Mutations in an antibody Fv modelled against an archaeal glutaredoxin domain-containing protein

The target was a glutaredoxin domain-containing protein from Archaea, possibly a single domain of it. Its site was a largely helical, lysine-rich surface with adjoining loops.

Target sequence: MIEIYGKSNCGYCDKSVNLAKKYKLKYEYKDATDLDTYSELLEKIGTVPTVPQIFWNGNHIGGYESFVTEIENTREYGQDGF

Starting Fv: VH: QVQLQESGPGLVKPSQTLSLTCSFSGFSLTDSDIGVGWIRQPSGKGLEWLAHIYYDDNKHYNPSLKSRLTISKDTSKNQVSLKITSVTAADTAVYFCARMDTVDPELADWGQGTLVTVSS VL: DIQMTQSTSSLSASVGDRVTITCRASQDNHGFVSWYQQKPGKAVKLLIYYDDDLASGVPSRFSGSGSGTDYTLTISSLQQEDFATYFCLQYDYDSWTFGQGTKLEIK

Computed backbone of the complex, before any changes:
Amino acid sequence: MIEIYGKSNCGYCDKSVNLAKKYKLKYEYKDATDLDTYSELLEKIGTVPTVPQIFWNGNHIGGYESFVTEIENTREYGQDGF
Amino acid sequence: QVQLQESGPGLVKPSQTLSLTCSFSGFSLTDSDIGVGWIRQPSGKGLEWLAHIYYDDNKHYNPSLKSRLTISKDTSKNQVSLKITSVTAADTAVYFCARMDTVDPELADWGQGTLVTVSS
Amino acid sequence: DIQMTQSTSSLSASVGDRVTITCRASQDNHGFVSWYQQKPGKAVKLLIYYDDDLASGVPSRFSGSGSGTDYTLTISSLQQEDFATYFCLQYDYDSWTFGQGTKLEIK
């Protein structure tokens, strides 16, 4: 399960959603402009410097570039299709 | 239904600026996750992306042509425009505009194209 | 920047043939590949998106496959109306990169 905290007018947020779709990862998009959602995110990571913020099976992995790295690492260990 | 129509000068002299307009209906550039862009095709050759612009005014240009290109939108008129400066014979092509949905990234909706010839 | 290469510019085939057209990315940027059909005097038509999803109204004889840098369009039994030029496109939010095209001609 991928959780993507993002907002409108955010190219990296769109790229993150498309990355999850490319590799057929189950994902949920959460709108960080909603105050309850932002408070949830802030509770999880202590500070919100940027969007997107991405969690993979509950583990905070970072933004879009970290998501790419995590996918590449997972595939390098021979896990295709996840 | 979604429709896009290109308009342009037909004939442009070398060194001048080529101006193109894409007029569309069936969607608005105020809709989130929508982009419109320009693709050209010289006679007997392949498709070349030039530029695209999103609903939020994010603009992207083909790096090999970026110094000559300007894309803009007029949301109230449902129009996207492209300017190409300092044209040469190499800019002779059919010019298409097309719509992109960034959530479902595909170029499903294309205009019919307009021929532009650069000739003295 | 990535480049999409269709190494075959022209391909001759007969009605009923199985045809495969290939497209190679210069690097894996994790983008989607789509396939388009172009006939003279006709609008450009989407065939395949998301690497392997069939677009609405496109006959099931068309299929897409591939991953990483190597992608293919397959026509399982060629029909008279399938003689056209075929382009791959790799979409990225920042850029749209077309292959050079492959013209499919009557043998």
């Amino acid at each position: 399960m991928i959780e993507i905290y993002g907002k409108s007018n955010c190219g990296y947020c769109d790229k993150s959603v498309n990355l999850a779709k490319k590799y057929k990862l189950k994902y949920e998009y959460k709108d960080a402009t909603d105050l309850d959602t932002y408070s949830e995110l802030l509770e999880k990571i202590g500070t919100v410097p940027t969007v997107p913020q991405i969690f993979w099976n509950g583990n905070h992995i970072g933004g879009y570039e970290s998501f790419v790295t995590e996918i590449e690492n997972t595939r390098e260990y021979g896990q295709d299709g996840f | 239904q979604v429709q896009l129509q290109e308009s342009g000068p037909g004939l442009v002299k070398p060194s001048q600026t080529l101006s193109l307009t894409c007029s569309f209906s069936g969607f608005s550039l105020t809709d989130s996750d929508i982009g419109v862009g320009w693709i050209r095709q010289p006679s007997g050759k392949g498709l070349e992306w030039l530029a695209h612009i999103y609903y939020d005014d994010n603009k992207h240009y083909n790096p090999s042509l970026k110094s000559r290109l300007t894309i803009s939108k007029d949301t109230s008129k449902n129009q996207v425009s492209l300017k190409i400066t300092s044209v040469t014979a190499a800019d002779t092509a059919v010019y298409f505009c097309a719509r992109m949905d960034t959530v479902d990234p595909e170029l499903a909706d294309w205009g019919q194209g307009t021929l532009v010839t650069v000739s003295s | 920047d990535i480049q999409m290469t269709q190494s075959t510019s022209s391909l001759s085939a007969s009605v009923g043939d199985r045809v495969t057209i290939t497209c190679r990315a210069s690097q894996d940027n994790h983008g989607f590949v789509s396939w388009y059909q172009q006939k003279p005097g006709k609008a450009v038509k989407l065939l395949i998106y998301y690497d392997d999803d069939l677009a609405s109204g496109v006959p099931s004889r068309f299929s897409g496959s591939g991953s990483g840098t190597d992608y293919t369009l397959t026509i399982s039994s060629l029909q008279q109306e399938d003689f056209a030029t075929y382009f791959c496109l790799q979409y990225d939010y920042d850029s749209w990169t077309f292959g050079q095209g492959t013209k499919l001609e009557i043998k």

All structures and effects on binding came from calculation rather than experiment. Numbering ran sequentially along each chain; antibody residues are marked VH or VL, and unmarked residues belong to the target. Each step mutated the template, meaning the best design up to that point.

1. The first step put alanine in place of VH Asp56, which rested against Asn9, and serine in place of VL Asp51, which formed a salt bridge with Lys22. Predicted affinity was far lower. No reliable binding geometry emerged, and lost charge pairing was one possible cause.

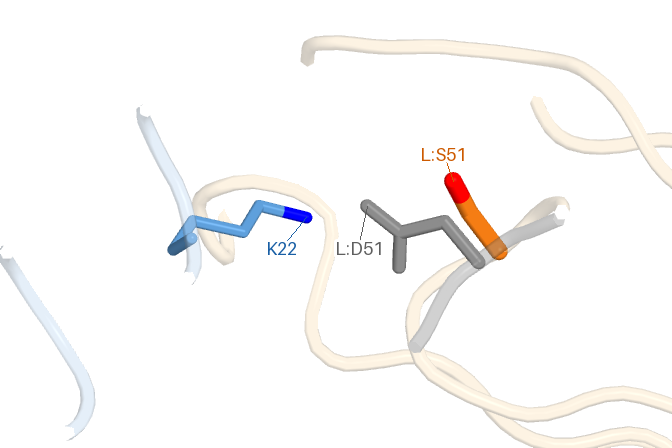
Serine in place of VL Asp51 near Lys22, overlaid on the template's pose, with the old side chain gray, the new orange and target residues blue. The close-ups each come from a single predicted structure, whose polar contacts are dashed; the text follows the consensus of the predictions, so the two can differ.

2. Leucine was tried in place of VL Tyr50, which grazed Lys21, with lysine in place of VL Asp92, a salt-bridge partner of Lys15. The calculation strongly disfavored the pair. The complex was poorly defined, plausibly because the new lysine repelled Lys15.

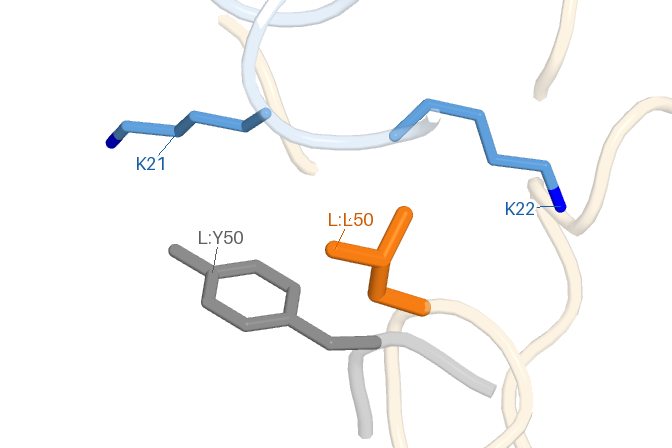
Leucine in place of VL Tyr50 near Lys21 and Lys22, on the template's pose.

3. Leucine in place of VH Asp56, which contacted Asn9, accompanied glutamate in place of VL Asp92, which paired with Lys15. The variant was far inferior by the score, and its placement uncertain. Keeping the charge at VL 92 was therefore insufficient in this combination.

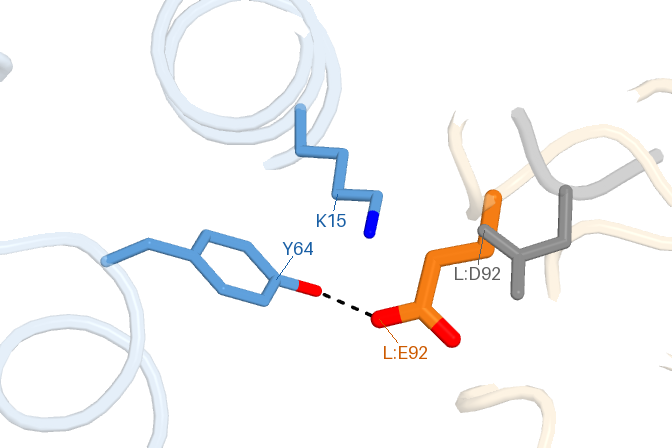
Glutamate in place of VL Asp92, with Lys15 and Tyr64.

4. Serine went in place of VH Tyr55, which brushed Ser8 and Asn9, and threonine in place of VL Asn29, which lacked persistent target contact. The mutations were predicted to weaken binding. No dependable pose resulted, and such marginal contacts did not explain the loss.

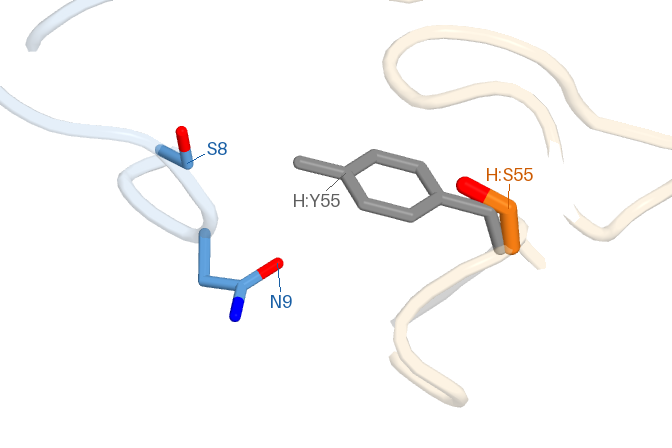
Serine in place of VH Tyr55 near Ser8 and Asn9, on the template's pose.

5. Serine was introduced in place of both VH Pro105, which lightly touched Asn18, and VL Asp92, the partner of Lys15. Predicted affinity was much lower, with no settled pose. Removing the salt bridge or loosening the proline-containing loop could have been responsible.

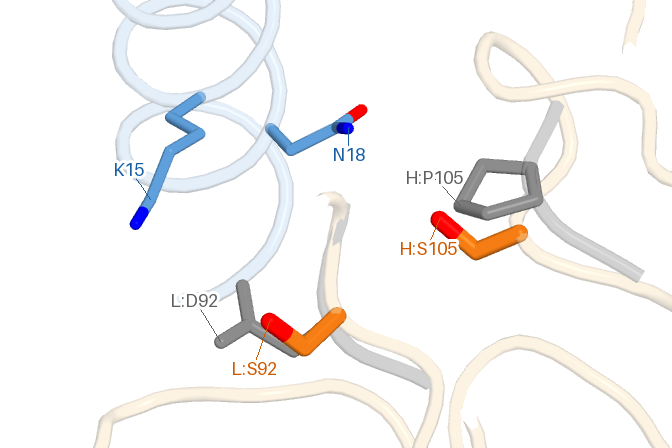
Serines in place of VL Asp92 and VH Pro105 near Lys15 and Asn18, on the template's pose.

6. This step combined leucine in place of VL Tyr91, which made no lasting target contact, with glutamate in place of VL Asp92, which paired with Lys15. It was heavily disfavored by the calculation, and the interface was unresolved. Together with step 3, this suggested that the longer acid fitted poorly, although glutamate was never tested alone.

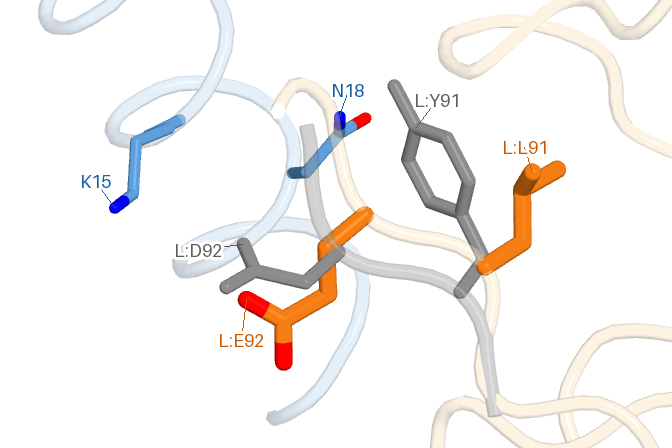
Glutamate in place of VL Asp92 and leucine in place of VL Tyr91 near Lys15 and Asn18, on the template's pose.

7. Asparagine was put in place of VL Asp51, the partner of Lys22, and arginine in place of VL Tyr93, which lay against Gly11 and Asp14. Binding was predicted to weaken greatly. The new contacts were uncertain, but both mutations made the Fv more positive, which probably suited the target's lysines poorly.

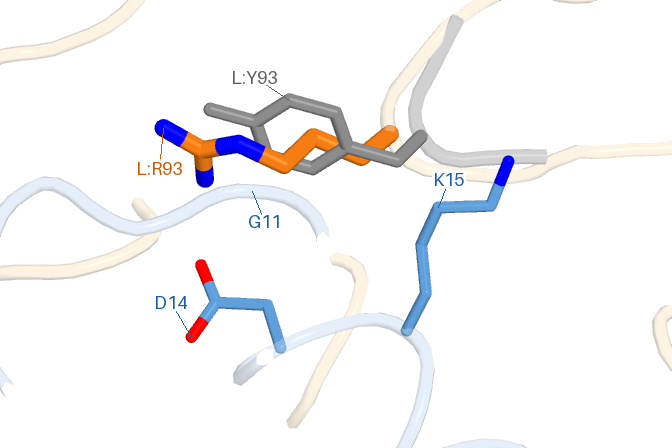
Arginine in place of VL Tyr93 near Gly11, Asp14 and Lys15, on the template's pose.

8. Leucine in place of VH Val103, which skimmed Asn18 and Lys21, came with glycine in place of VL Asp51, which paired with Lys22. This design was inferior by the score and could not be placed reliably. As in steps 1 and 7, the missing carboxylate may have contributed.

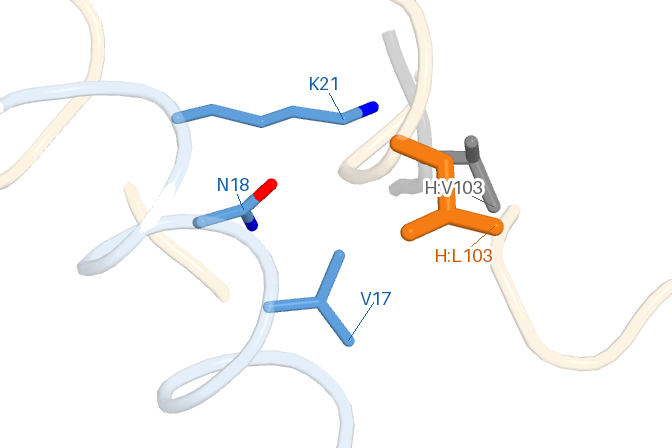
Leucine in place of VH Val103 near Val17, Asn18 and Lys21, on the template's pose.

9. Aspartate went in place of VL His30, and glutamate in place of VL Phe32. The histidine had contacted Leu19 and hydrogen-bonded to Tyr23 and Glu72, while the phenylalanine lay against Asn18, Lys21 and Lys22. Predicted affinity was far lower, and the starting Fv remained the template. No trustworthy pose emerged; lost ring packing or repulsion from Glu72 may have outweighed any attraction to the lysines.

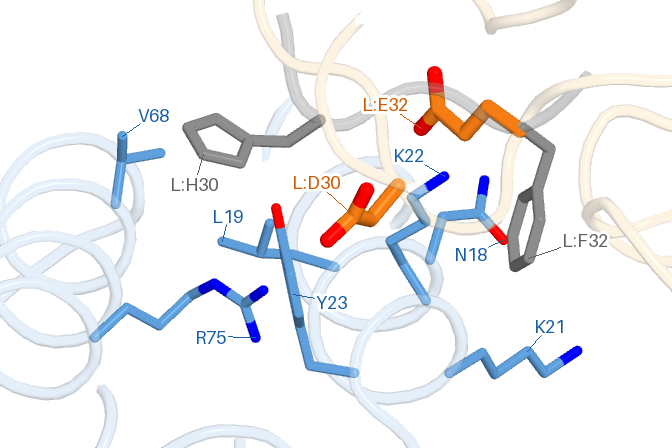
Aspartate in place of VL His30 and glutamate in place of VL Phe32 near Asn18, Leu19, Lys22 and Tyr23, on the template's pose.

10. Asparagine was tried in place of VH Asp33, which lacked stable target contact, with isoleucine in place of VH Val103, which skimmed Asn18 and Lys21. The calculation favored this variant, and it became the template. VH Ile103 now packed against Val17, while VH Asn33 stayed unengaged. The extra methyl group plausibly improved hydrophobic contact, though the mutations were not separated.

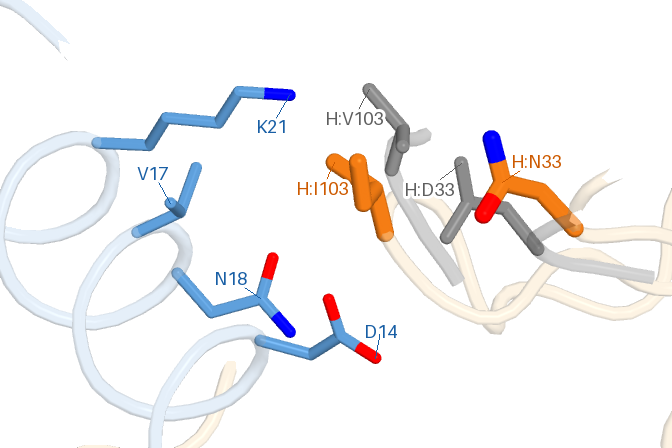
Isoleucine in place of VH Val103 and asparagine in place of VH Asp33, with Asp14, Val17, Asn18 and Lys21.

11. Serine went in place of both VH Met100, which had no regular target contact, and VH Thr102, which rested on Asp14. Predicted affinity was higher, and both mutations were carried forward. VH Ser102 kept that packing and hydrogen-bonded to Asp14 and, through its backbone, to Asn18. VL Tyr50 also engaged Asn18, while VL His30 gave up Leu19 and Tyr23 and gained Val68. The smaller side chains may have let the loop settle into better hydrogen-bonding geometry.

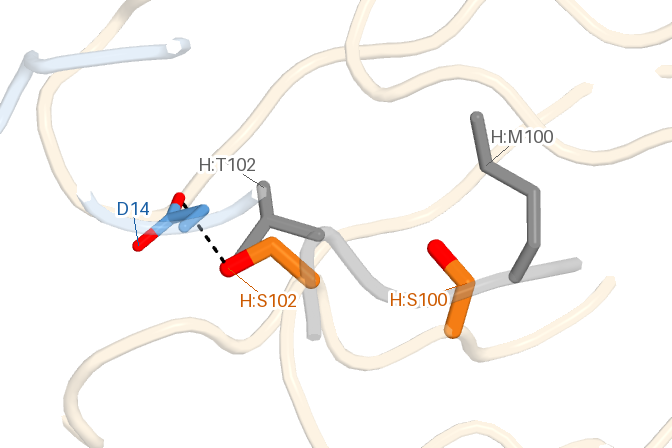
Serines in place of VH Thr102 and VH Met100, with Asp14.

12. Leucine in place of VH Ser102, which bonded to Asp14 and Asn18, was paired with methionine in place of VL Tyr93, which covered Gly11 and Asp14. By the score, the result was far inferior. VH Leu102 disengaged, VH Ile103 lost Asp14 and Val17, and VH Asn58 lost a hydrogen bond to Asn9. VL Met93 moved onto Lys15 and Asn18, and VL His30 regained Leu19 and Tyr23, apparently too little to offset the loosened VH contacts.

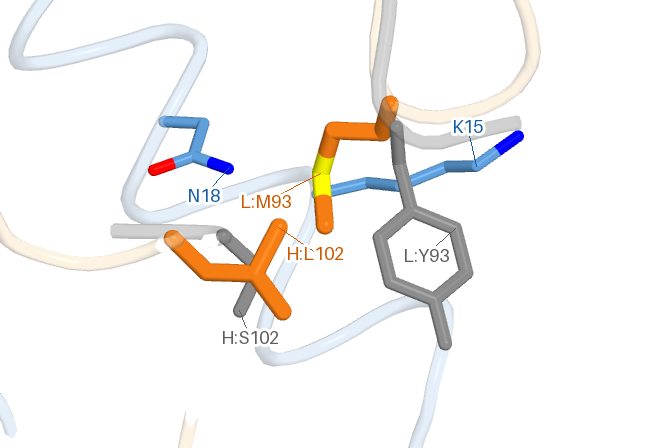
Methionine in place of VL Tyr93 and leucine in place of VH Ser102 near Lys15 and Asn18, with the template overlaid on the new pose.

13. Tyrosine was put in place of VH Asp104, by then only grazing Lys21, and glutamine in place of VH Pro105, which brushed Asn18. These mutations were predicted to weaken binding sharply, and the pose was indeterminate. The faint contacts explained little; loop shape or overall charge may have mattered.

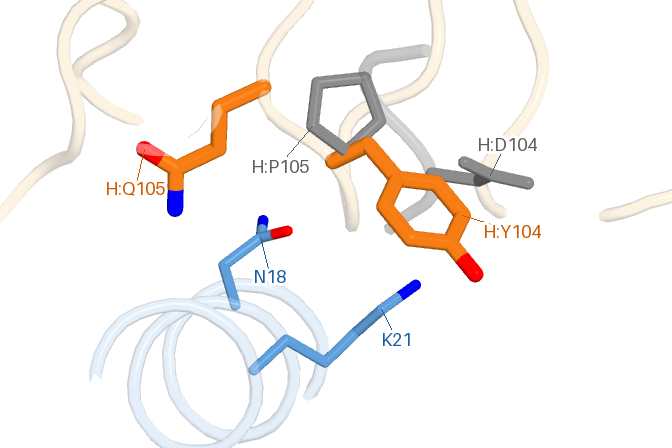
Tyrosine in place of VH Asp104 and glutamine in place of VH Pro105 near Asn18 and Lys21, on the template's pose.

14. Serine in place of VH Tyr55, which lightly touched Ser8, accompanied leucine in place of VL Phe32, which packed against Asn18. Predicted affinity was essentially unchanged, and the template was kept. VL Leu32 preserved the Asn18 contact, VH Ser55 was unengaged, and VL Tyr93 lost Asp14. An aromatic ring thus seemed dispensable at VL 32.

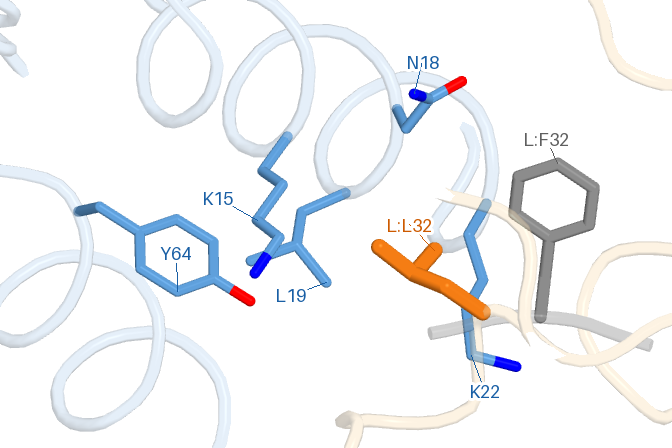
Leucine in place of VL Phe32, with Lys15, Asn18, Leu19, Lys22 and Tyr64.

15. Serine went in place of VH Asp56, then hydrogen-bonded to the Asn9 backbone, and tryptophan in place of VL Asp92, still paired with Lys15. The variant was strongly disfavored by the calculation and had no well-defined interface. Lost polar contacts or the bulk of the indole could have accounted for this.

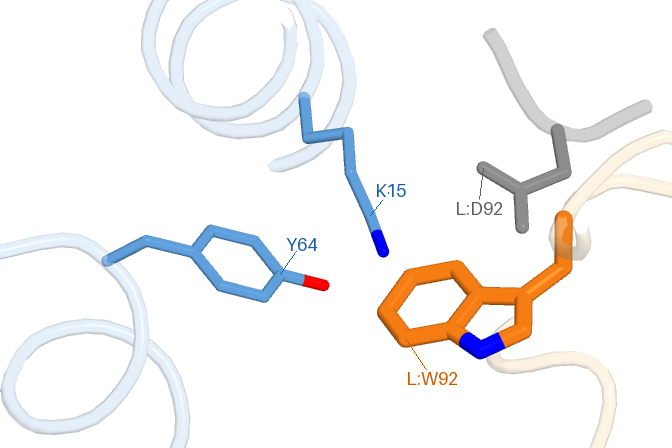
Tryptophan in place of VL Asp92 near Lys15 and Tyr64, on the template's pose.

16. Leucine was tried in place of VH Ile103, with phenylalanine in place of VL Tyr93. The isoleucine had packed against Asp14 and Val17, its backbone bonding to Lys21, and the tyrosine had covered Gly11 and Asp14. Predicted affinity was lower. VH Leu103 kept the packing, but its backbone bond shifted to Asn18, which VL Tyr50 released. VL Phe93 touched Gly11 and Lys15, and the VL His30 backbone bonded to Lys22. Altered branching or the missing hydroxyl may have disturbed the fit.

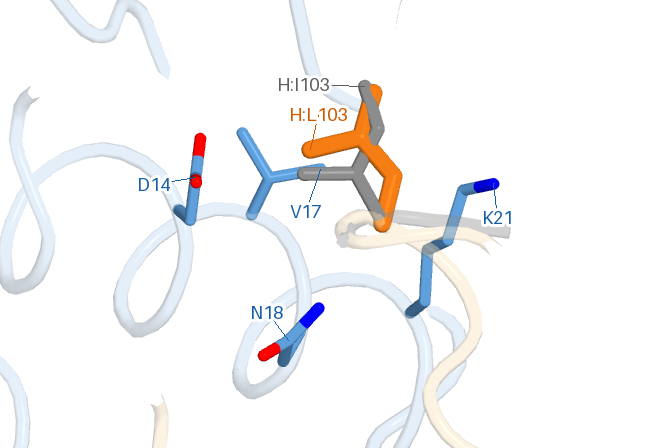
Leucine in place of VH Ile103, with Asp14, Val17, Asn18 and Lys21.

17. Tyrosine in place of VL Gly31, by then without consistent target contact, came with isoleucine in place of VL Phe32, which rested on Asn18. The pair was predicted to strengthen binding and entered the template. VL Tyr31 packed against and hydrogen-bonded to Lys15, its backbone bonding to Lys22, while VL Ile32 retained Asn18. VH Tyr55 bonded to the Asn9 backbone and VL His30 recovered Leu19 and Tyr23, although VL Asp92 lost its salt bridge and VL Tyr93 left Asp14. The smaller isoleucine may have made room for the tyrosine.

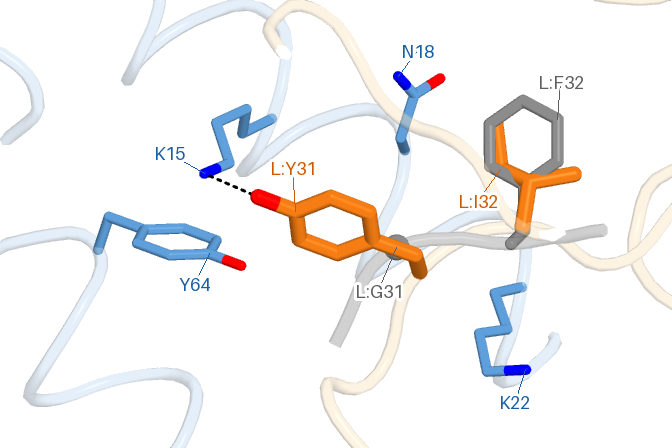
Isoleucine in place of VL Phe32 and tyrosine in place of VL Gly31, with Lys15, Asn18, Lys22 and Tyr64.

18. Arginine went in place of VL Asp92, which now touched Lys15 and hydrogen-bonded to Asn18, and phenylalanine in place of VL Tyr93, which lay on Gly11 and Lys15. The variant was far inferior by the score and was not retained. Its pose was uncertain, but a long cationic side chain beside Lys15 was a likely liability, as in step 2.

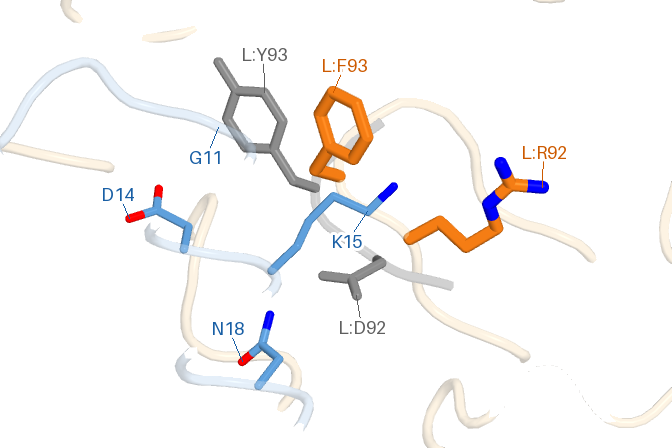
Phenylalanine in place of VL Tyr93 and arginine in place of VL Asp92 near Gly11, Asp14, Lys15 and Asn18, on the template's pose.

The best design came from step 17 and also carried the mutations of steps 10 and 11. Its interface was modelled with confidence, and its predicted affinity was far higher than that of the starting Fv.

Final Fv: VH: QVQLQESGPGLVKPSQTLSLTCSFSGFSLTDSNIGVGWIRQPSGKGLEWLAHIYYDDNKHYNPSLKSRLTISKDTSKNQVSLKITSVTAADTAVYFCARSDSIDPELADWGQGTLVTVSS VL: DIQMTQSTSSLSASVGDRVTITCRASQDNHYIVSWYQQKPGKAVKLLIYYDDDLASGVPSRFSGSGSGTDYTLTISSLQQEDFATYFCLQYDYDSWTFGQGTKLEIK

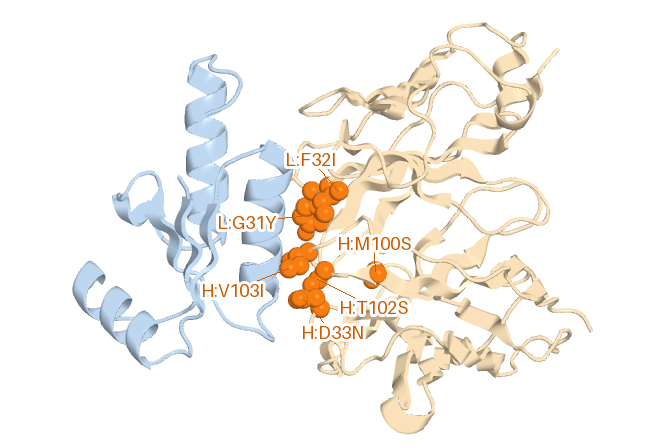
The whole final complex, with the target pale blue, the Fv pale orange and side chains differing from the start as orange spheres.

Overall, the predictions favored an acidic VL surface facing the target's lysines: VL Asp51 at Lys22, VL Asp52 and VL Asp53 at Lys24, and VL Asp94 at Lys15. Rings able to pack and hydrogen-bond complemented it, with VL His30 at Tyr23 and Glu72, VL Tyr31 at Lys15 and VL Tyr50 at Asn18. VL Tyr93 covered Gly11, and a hydrophobic residue suited VL 32. In VH, the favored combination was a small hydroxyl side chain at 102 for Asp14 and a β-branched hydrophobe at 103 for Val17, with VH Tyr55 and VH Asp56 meeting Asn9.

Because mutations came in pairs, individual effects remained inferences. The predictions argued against positive charge near Lys15, paired acids at VL 30 and 32, and bulk at VH 102. They also disfavored every variant that replaced VH Asp56, VL Asp51 or VL Asp92, the last even with glutamate.